# Fitting an antibody to a SnoaL-like protein

An aspartate on a strand, just after a loop proline, sits among the heavy-chain loops of the starting antibody. It belongs to the target, a SnoaL-like domain-containing protein from Gammaproteobacteria, whose site also offers hydrophobic strand residues and a helix bearing charged side chains. All structures here, and all gains, losses and neutral effects, are computed rather than measured.

Target sequence: MDDLPTLIRRLTDLEAIRDLVRRYAHYVWQGQALNAVDLFAVDGLMDMGPDGVIKGRQNLRAIYAEKVGGDLLLHPFVHNHVIDYGPDDCGDVVEAAGTCYLDLRCVRDGQSLMGSGYYQDVYVREQGVWKFRSRKLNMCYLAKPVDGWL

Starting antibody Fv: VH: EVQLVESGAEVKKPGASVKVSCKASGYTSTIPTIHWVRQAPGQRLEWMGWILSLWLWTKYSQKFQDRVTITRDTSASTAYMELSSLRSEDTAIYYCARLRYRAIEKSGNYKLYYEAYWGQGTLVTVSS VL: QSALTQPASVSGSPGQSITISCTGTSSDDFGYTDVSWFQQHPGKAPKLMLYDDSNRASGVSSRFSGSKSGNTASLTISGLQAEDEADYYCSSEPGPLELVFGGGTKLTVL

Predicted starting complex, target first:
Amino acid sequence: MDDLPTLIRRLTDLEAIRDLVRRYAHYVWQGQALNAVDLFAVDGLMDMGPDGVIKGRQNLRAIYAEKVGGDLLLHPFVHNHVIDYGPDDCGDVVEAAGTCYLDLRCVRDGQSLMGSGYYQDVYVREQGVWKFRSRKLNMCYLAKPVDGWL
Amino acid sequence: EVQLVESGAEVKKPGASVKVSCKASGYTSTIPTIHWVRQAPGQRLEWMGWILSLWLWTKYSQKFQDRVTITRDTSASTAYMELSSLRSEDTAIYYCARLRYRAIEKSGNYKLYYEAYWGQGTLVTVSS
Amino acid sequence: QSALTQPASVSGSPGQSITISCTGTSSDDFGYTDVSWFQQHPGKAPKLMLYDDSNRASGVSSRFSGSKSGNTASLTISGLQAEDEADYYCSSEPGPLELVFGGGTKLTVL
Repeated sequence: MDDLPTLIRRLTDLEAIRDLVRRYAHYVWQGQALNAVDLFAVDGLMDMGPDGVIKGRQNLRAIYAEKVGGDLLLHPFVHNHVIDYGPDDCGDVVEAAGTCYLDLRCVRDGQSLMGSGYYQDVYVREQGVWKFRSRKLNMCYLAKPVDGWL
Repeated sequence: EVQLVESGAEVKKPGASVKVSCKASGYTSTIPTIHWVRQAPGQRLEWMGWILSLWLWTKYSQKFQDRVTITRDTSASTAYMELSSLRSEDTAIYYCARLRYRAIEKSGNYKLYYEAYWGQGTLVTVSS
Repeated sequence: QSALTQPASVSGSPGQSITISCTGTSSDDFGYTDVSWFQQHPGKAPKLMLYDDSNRASGVSSRFSGSKSGNTASLTISGLQAEDEADYYCSSEPGPLELVFGGGTKLTVL
């Protein structure tokens, strides 16, 4: 039977991980992309599928600093966040995984696009703070509304 | 397998522009990220720039940024490189290439692999 | 822009081993950790030989090996053959949107 401090740690960790994905989406909505990058661990990565991998927070900052306020307007809606919190070790949980579902509205070159996908996430506790170790974006579709899904 | 097919050779006069196309064919379901690299006769490879597949973000070499434009037509699985204000020293073979690290995720671990596909090259000759 | 420095040329006799170096600058770079190597014969597109510092691409002979220590990557070709005569380029992705090639090394097999 878990003691009360262990249960409180589990609940606060789960809430911190849920807040992590919400803050990422919030910062993207607000055009605060560098704040979203700060949610990654130092060695964190973003896997953009066909567009490849960006390794490390420093590299993420470089691309976001160049592209923030560019030709993309992104409004992500995150939901159905499933979290796999640690193995059965009762001690200090320092790593977790999750799937965070995504709907996306965006404007690119004057065209409205809609899409759906999901992030495959790994979370790590870095200096007492939960961060993204990795996010893999799986865009199932991203299309003009009139083109459909298939 | 992804195959990159470039447009044919071009002869241009100084001051003109050239637009080289690069069509991804084969098993492509998503338009790949494309680099453009040129090589003048007897010279080293020079990276010119690239364009992301989904987001259409571009990055240009500082040497070419004032004269190069890289674009995509997502409906045709085709990338374009346009070089303006041509000079005789722009005579070169222009390659499109898919050169990106990709990750395979297994049980919370990532293993990187490298996709390396090159077009056949497009000779652009600039002469008066 | 970050630069990768290679020797202009290297030579060896059939059967020998040679090493081509590729050195990045530490003061100008923020992530030289992954190096690829390309072989180019005259008139042909480059061919990937190694990636991620030491991994051989599919179909590449085990005579080709790679390593990296600090800010210097190395390509080693053992048992040199006449067909190895080509230009060799290292490349890296020091930034997420930037690709850099070395100046190239001409390998001559004597």

The prefixes H: and L: mark the binder's heavy and light chains, and unprefixed residues belong to the target. Numbering is sequential along each chain, not an antibody scheme. Each variant is made from, and compared with, the incumbent, the best design so far.

## 1. What is the expected binding outcome of H:Y101N?

Binding is predicted to diminish, so the starting design stays. H:Tyr101, in CDR-H3, makes a backbone-to-backbone hydrogen bond with Val53 on a target strand. With asparagine, the antibody has no reliable placement. Asparagine has the same backbone groups, so the aromatic ring may help hold this pairing in position.

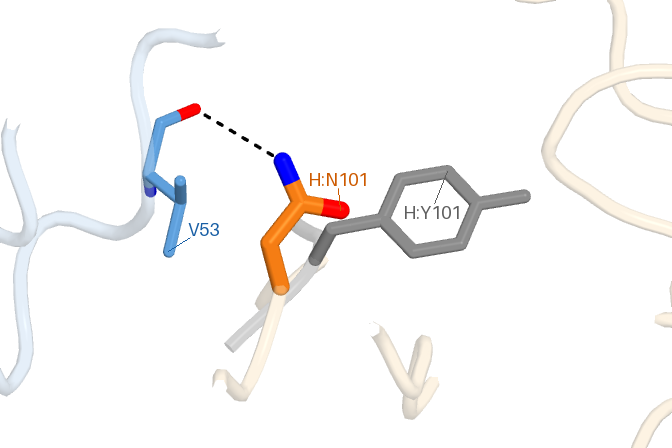
H:Y101N is shown beside Val53, with the old side chain gray, the new one orange and the target blue. These views use one predicted model apiece and draw its polar contacts as dashes; the text goes by what most predictions agree on, which may be fewer bonds.

## 2. Is this binder improved by L:D34I?

It appears not; predicted binding worsens, and the replacement is dropped. L:Asp34, in CDR-L1, forms a salt bridge with Lys55. Isoleucine has no charge to offer the lysine, a plausible cause of the loss, although the variant's contacts are too uncertain to read.

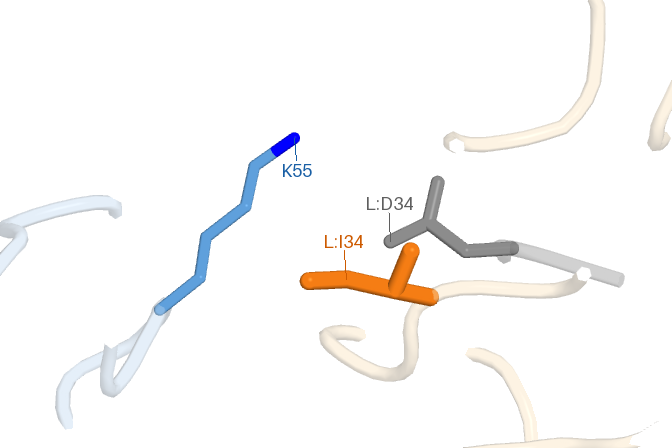
L:D34I is shown with Lys55.

## 3. Is binding to the target enhanced by H:L56F?

No, modelled binding is essentially unaltered, and leucine stays. Either side chain at this CDR-H2 position rests against Arg108. H:Thr33 gains a hydrogen bond to the Asp51 backbone, but neither this nor the larger ring brings an evident net benefit.

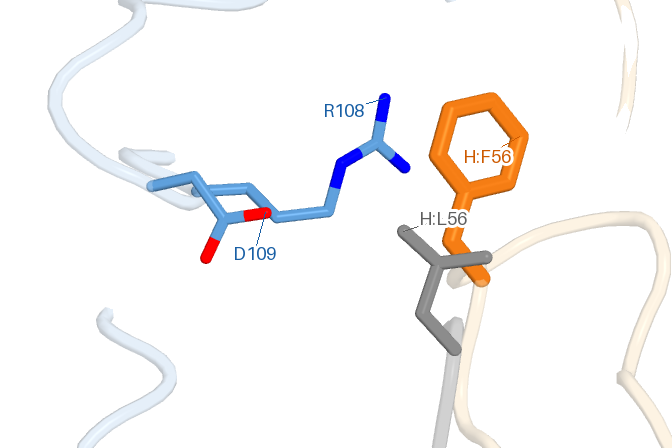
H:L56F is shown with Arg108 and Asp109.

## 4. What happens to binding if L:D34K is introduced?

Predicted binding decreases, so aspartate is retained. The salt-bridge partner of Lys55 becomes another lysine, and the complex cannot be modelled with confidence. Repulsion may contribute, but neutral isoleucine also does worse, making loss of the negative charge the simpler explanation.

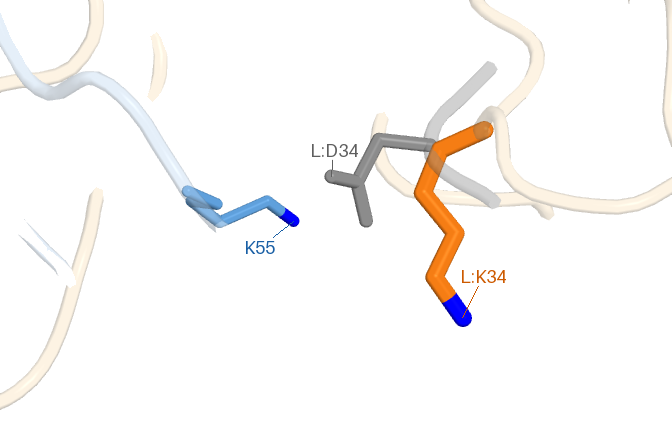
L:D34K is shown with Lys55, the variant laid onto the earlier design's pose.

## 5. Should H:L52H with H:L54H and L:P96I be considered a gain-of-binding variant?

No, it is predicted to lose binding and is set aside. In the incumbent's CDR-H2, H:Leu52 lies against Asp51, while H:Leu54 touches Met139 and hydrogen-bonds through its backbone to Asp51 and Arg108. L:Pro96, in CDR-L3, meets Ile54 and Ile63.

The variant has no dependable pose. Polar histidines may fit poorly, or losing proline may loosen its loop, but no single replacement can be blamed.

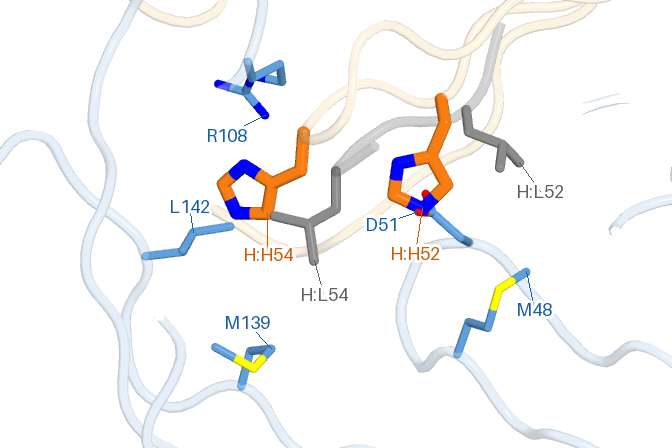
H:L52H and H:L54H are shown with Met48, Asp51, Arg108 and Met139, the variant laid onto the earlier pose.

## 6. Does H:P32G favour binding or disfavour it?

It favours predicted binding by a large margin, and this variant becomes the incumbent. H:Pro32, in CDR-H1, has no steady target contact, and glycine only grazes Pro50 and Asp51. The gains appear nearby: H:Thr33 adds hydrogen bonds to Asp51, involving its own backbone and the target's, and H:Ser53 also bonds further to Asp51. Proline restricts backbone angles, so glycine probably frees the loop to settle around the aspartate.

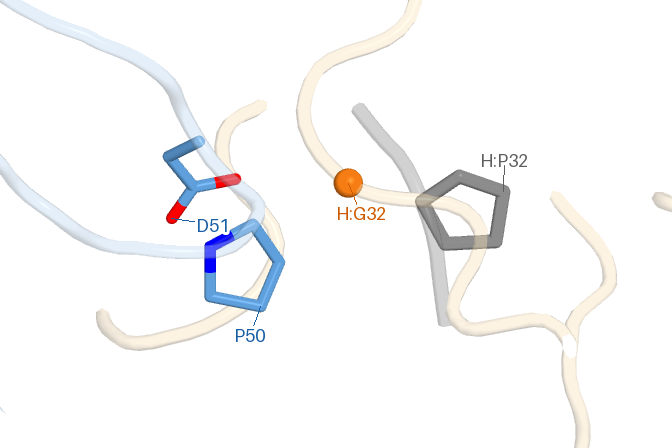
H:P32G is shown with Pro50 and Asp51.

## 7. What is the expected binding outcome of H:Y110R?

No real change is expected, and tyrosine stays. H:Tyr110, in CDR-H3, lies against Leu45 and Ser134, whereas arginine hydrogen-bonds to Ser134. Contact with Ala62 passes from L:Pro96 to L:Leu97. The polar bond may roughly repay the lost packing.

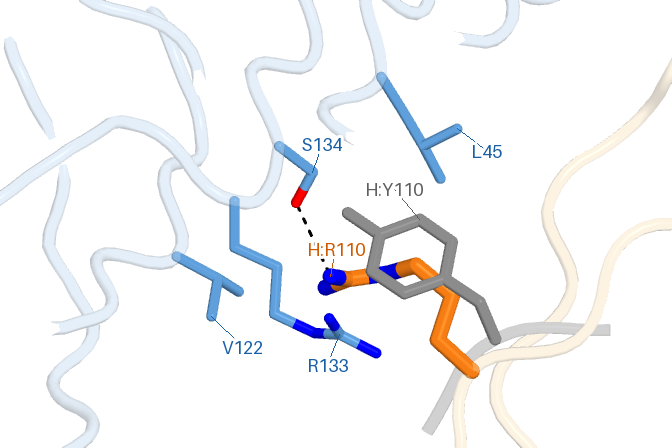
H:Y110R is shown with Leu45, Val122, Arg133 and Ser134.

## 8. Is this binder improved by H:T33L with H:W55F?

It appears so; predicted binding improves, and both replacements carry forward. In CDR-H1, H:Leu33 gives up threonine's side-chain hydrogen bonds but keeps the backbone bond to Asp51, packs against that residue and pairs backbones with Pro50.

In CDR-H2, H:Phe55 keeps tryptophan's contacts with Leu74 and Leu104 and also reaches Leu72, Cys106 and Leu142. H:Leu54 gains Leu137 but loses its bond to Arg108, and H:Trp57 leaves Ile63. The smaller ring may sit better in the leucine-rich patch, though either replacement could drive the gain.

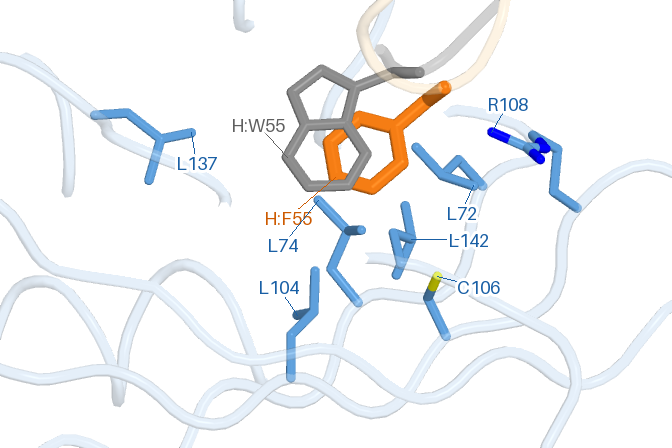
H:W55F is shown with Leu72, Leu74, Leu104, Cys106 and Leu142.

## 9. Is binding to the target enhanced by L:L97F?

No, computed binding is essentially unaltered, so leucine remains. In CDR-L3, phenylalanine keeps leucine's contact with Ile54 and adds Met48, while L:Tyr32 meets Gln58. However, H:Leu52 loses Met48 and L:Pro96 loses Ile63, suggesting that the extra bulk merely redistributes packing.

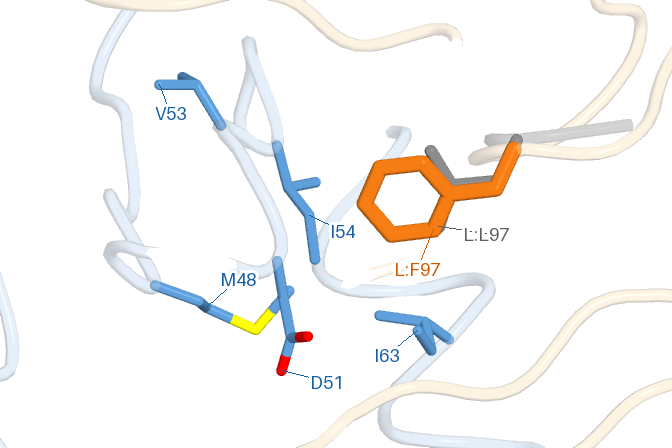
L:L97F is shown with Met48, Ile54 and Ile63.

## 10. What happens to binding if H:L56G is introduced?

Predicted binding stays put, as does the incumbent. Leucine's packing against Arg108 dwindles to a glancing touch, and framework residue H:Arg72 comes near that like charge. Other contacts shift, with H:Leu54 trading Leu137 for Met139. Since glycine, leucine and phenylalanine fare alike, this side chain probably contributes little.

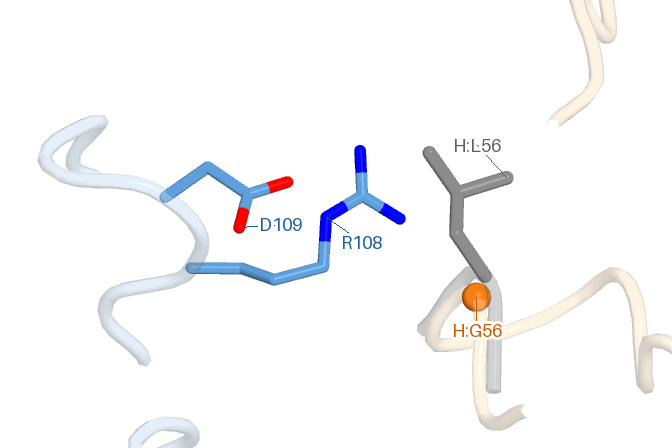
H:L56G is shown with Arg108 and Asp109.

## 11. Should H:L52M with H:T58I and H:A103E be considered a gain-of-binding variant?

Yes, it gains predicted binding and becomes the incumbent. In CDR-H2, H:Met52 keeps leucine's contact with Asp51 but not Met48, and H:Ile58 preserves threonine's backbone bond to Lys67. In CDR-H3, an alanine that skims Asp47 and Val53 becomes a glutamate near Asp47, normally an unfavourable pairing.

H:Leu54 regains its Arg108 bond and touches Met139, while H:Phe55 trades Cys106 for Met48. H:Ser53 loses its side-chain bond to Asp51, and L:Leu97 leaves Ile54. Better seating of CDR-H2 may outweigh these costs, but the contacts single out no replacement.

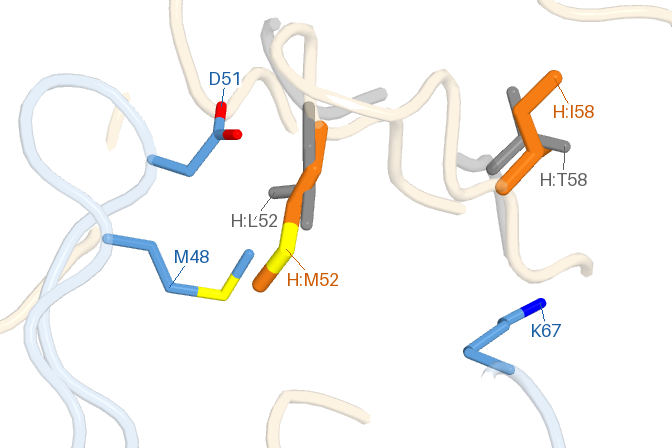
H:L52M and H:T58I are shown with Met48, Asp51 and Lys67.

## 12. Does H:N109H favour binding or disfavour it?

Neither, by prediction, so asparagine stays. H:Asn109, in CDR-H3, only brushes Arg133, and histidine finds no lasting contact. The position seems peripheral.

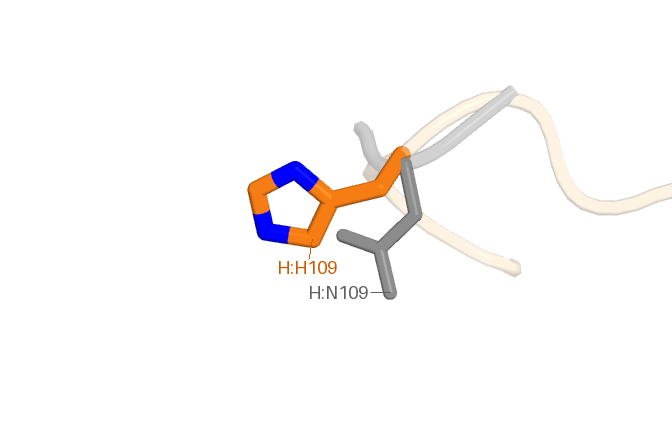
H:N109H is shown with no target residue close enough to draw.

## 13. What is the expected binding outcome of H:K59H?

Binding is expected to be about the same, and lysine is kept. H:Lys59, in CDR-H2, packs against Glu66 on the target helix and forms a salt bridge with it. Histidine substitutes a hydrogen bond, while L:Leu97 gains Ile63 and L:Pro96 loses Asn59. A polar partner may be enough for this glutamate.

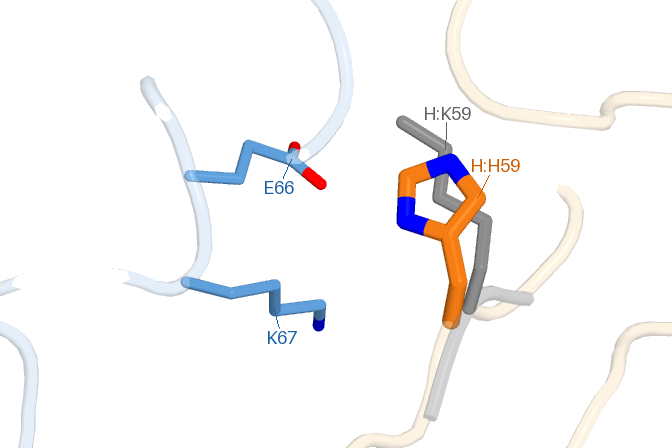
H:K59H is shown with Glu66 and Lys67.

## 14. Is this binder improved by L:Y32L?

It appears not; modelled binding hardly changes, and the incumbent stands. L:Tyr32, in CDR-L1, scarcely reaches Gln58, so there is probably little to lose. Leucine makes no steady contact, and a new touch between H:Tyr110 and Arg133 brings no evident advantage.

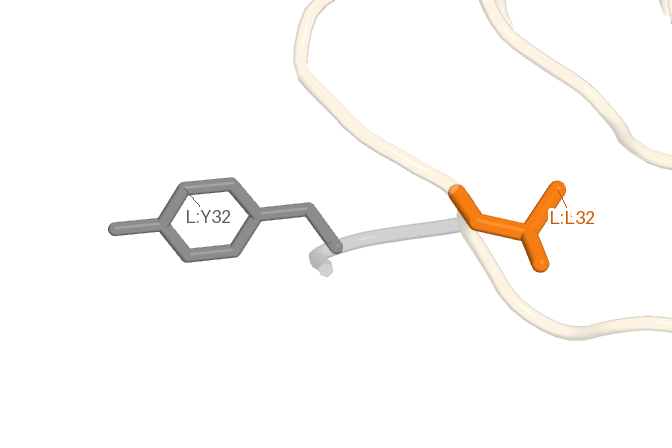
L:Y32L is shown with the old binder laid onto the new pose and no target residue near enough to draw.

## 15. Is binding to the target enhanced by H:E103A?

No, predicted binding is essentially unaltered, so glutamate remains. Restoring alanine removes the like charge near Asp47 and leaves faint contacts with Asp47 and Val53, while H:Tyr101 gains a hydrogen bond to Lys55. This neutral reversal suggests that variant 11 owes its gain to H:L52M, H:T58I or both.

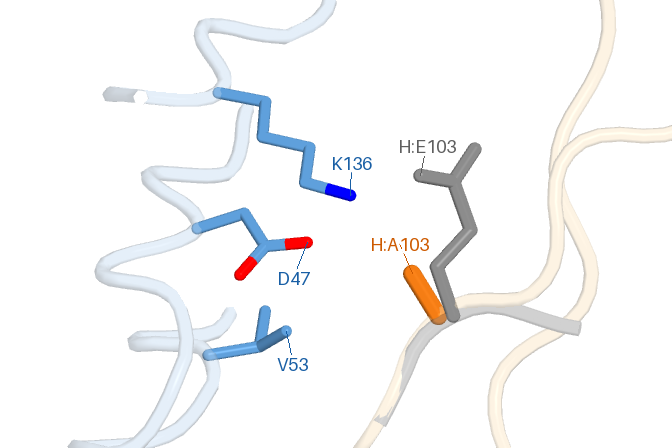
H:E103A is shown with Asp47, Val53 and Lys136.

## 16. What happens to binding if H:S53P and H:L54G are introduced?

Predicted binding decreases, and neither replacement is kept. Both CDR-H2 positions lose their backbone hydrogen bonds to Asp51, which proline, lacking an amide hydrogen, only grazes. Glycine retains the bond to Arg108 but loses leucine's packing against Leu137 and Met139, and H:Leu112 leaves Leu45. Lost bonding, lost packing or both could explain the decline.

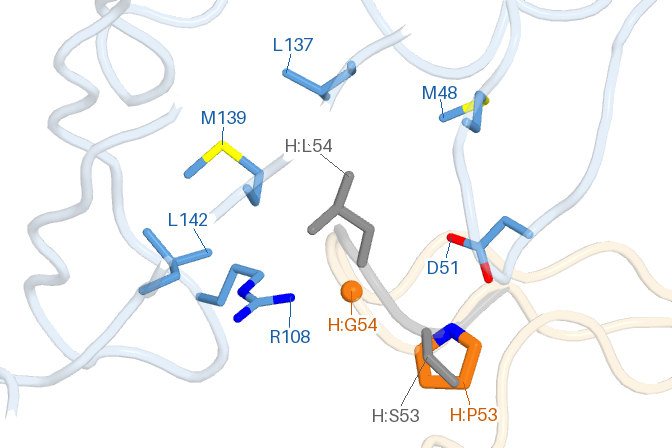
H:S53P and H:L54G are shown with Asp51, Arg108, Leu137 and Met139.

## The resulting design

The best design is variant 11, which carries H:P32G, H:T33L, H:L52M, H:W55F, H:T58I and H:A103E. Its predicted binding is far better than the starting design's, and its interface is modelled with confidence.

Final sequence: VH: EVQLVESGAEVKKPGASVKVSCKASGYTSTIGLIHWVRQAPGQRLEWMGWIMSLFLWIKYSQKFQDRVTITRDTSASTAYMELSSLRSEDTAIYYCARLRYREIEKSGNYKLYYEAYWGQGTLVTVSS VL: QSALTQPASVSGSPGQSITISCTGTSSDDFGYTDVSWFQQHPGKAPKLMLYDDSNRASGVSSRFSGSKSGNTASLTISGLQAEDEADYYCSSEPGPLELVFGGGTKLTVL

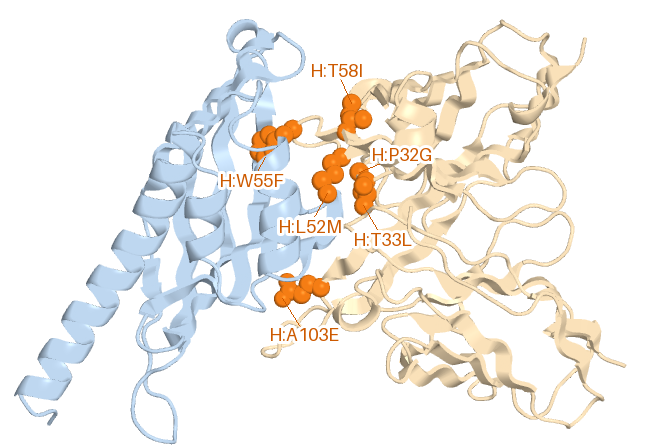
The final complex is shown with the target pale blue, the binder pale orange and side chains that differ from the start as orange spheres.

## What this target wants from a binder

The predictions favour heavy-chain loops that present their backbones to Pro50 and Asp51. Glycine at H:32 gives the clearest single gain, apparently by helping its neighbours hydrogen-bond. They also favour hydrophobic side chains in CDR-H2: H:Leu54 against Leu137 and Met139, and H:Phe55 among the target's leucines. H:Phe55 is supported only together with H:Leu33, and H:Met52 only together with H:Ile58. H:Trp57 lies against the helix but is untested.

Elsewhere, the predictions favour tyrosine at H:101 beside Val53 and a negative charge at L:34 facing Lys55. Either lysine or histidine at H:59 serves Glu66. The replacements tried at H:56, H:103, H:109, H:110, L:32 and L:97 make little difference.

The predicted liabilities to avoid are proline at H:32, asparagine at H:101, a hydrophobic or positive residue at L:34, and combinations that disturb the CDR-H2 backbone beside Asp51 while removing H:Leu54.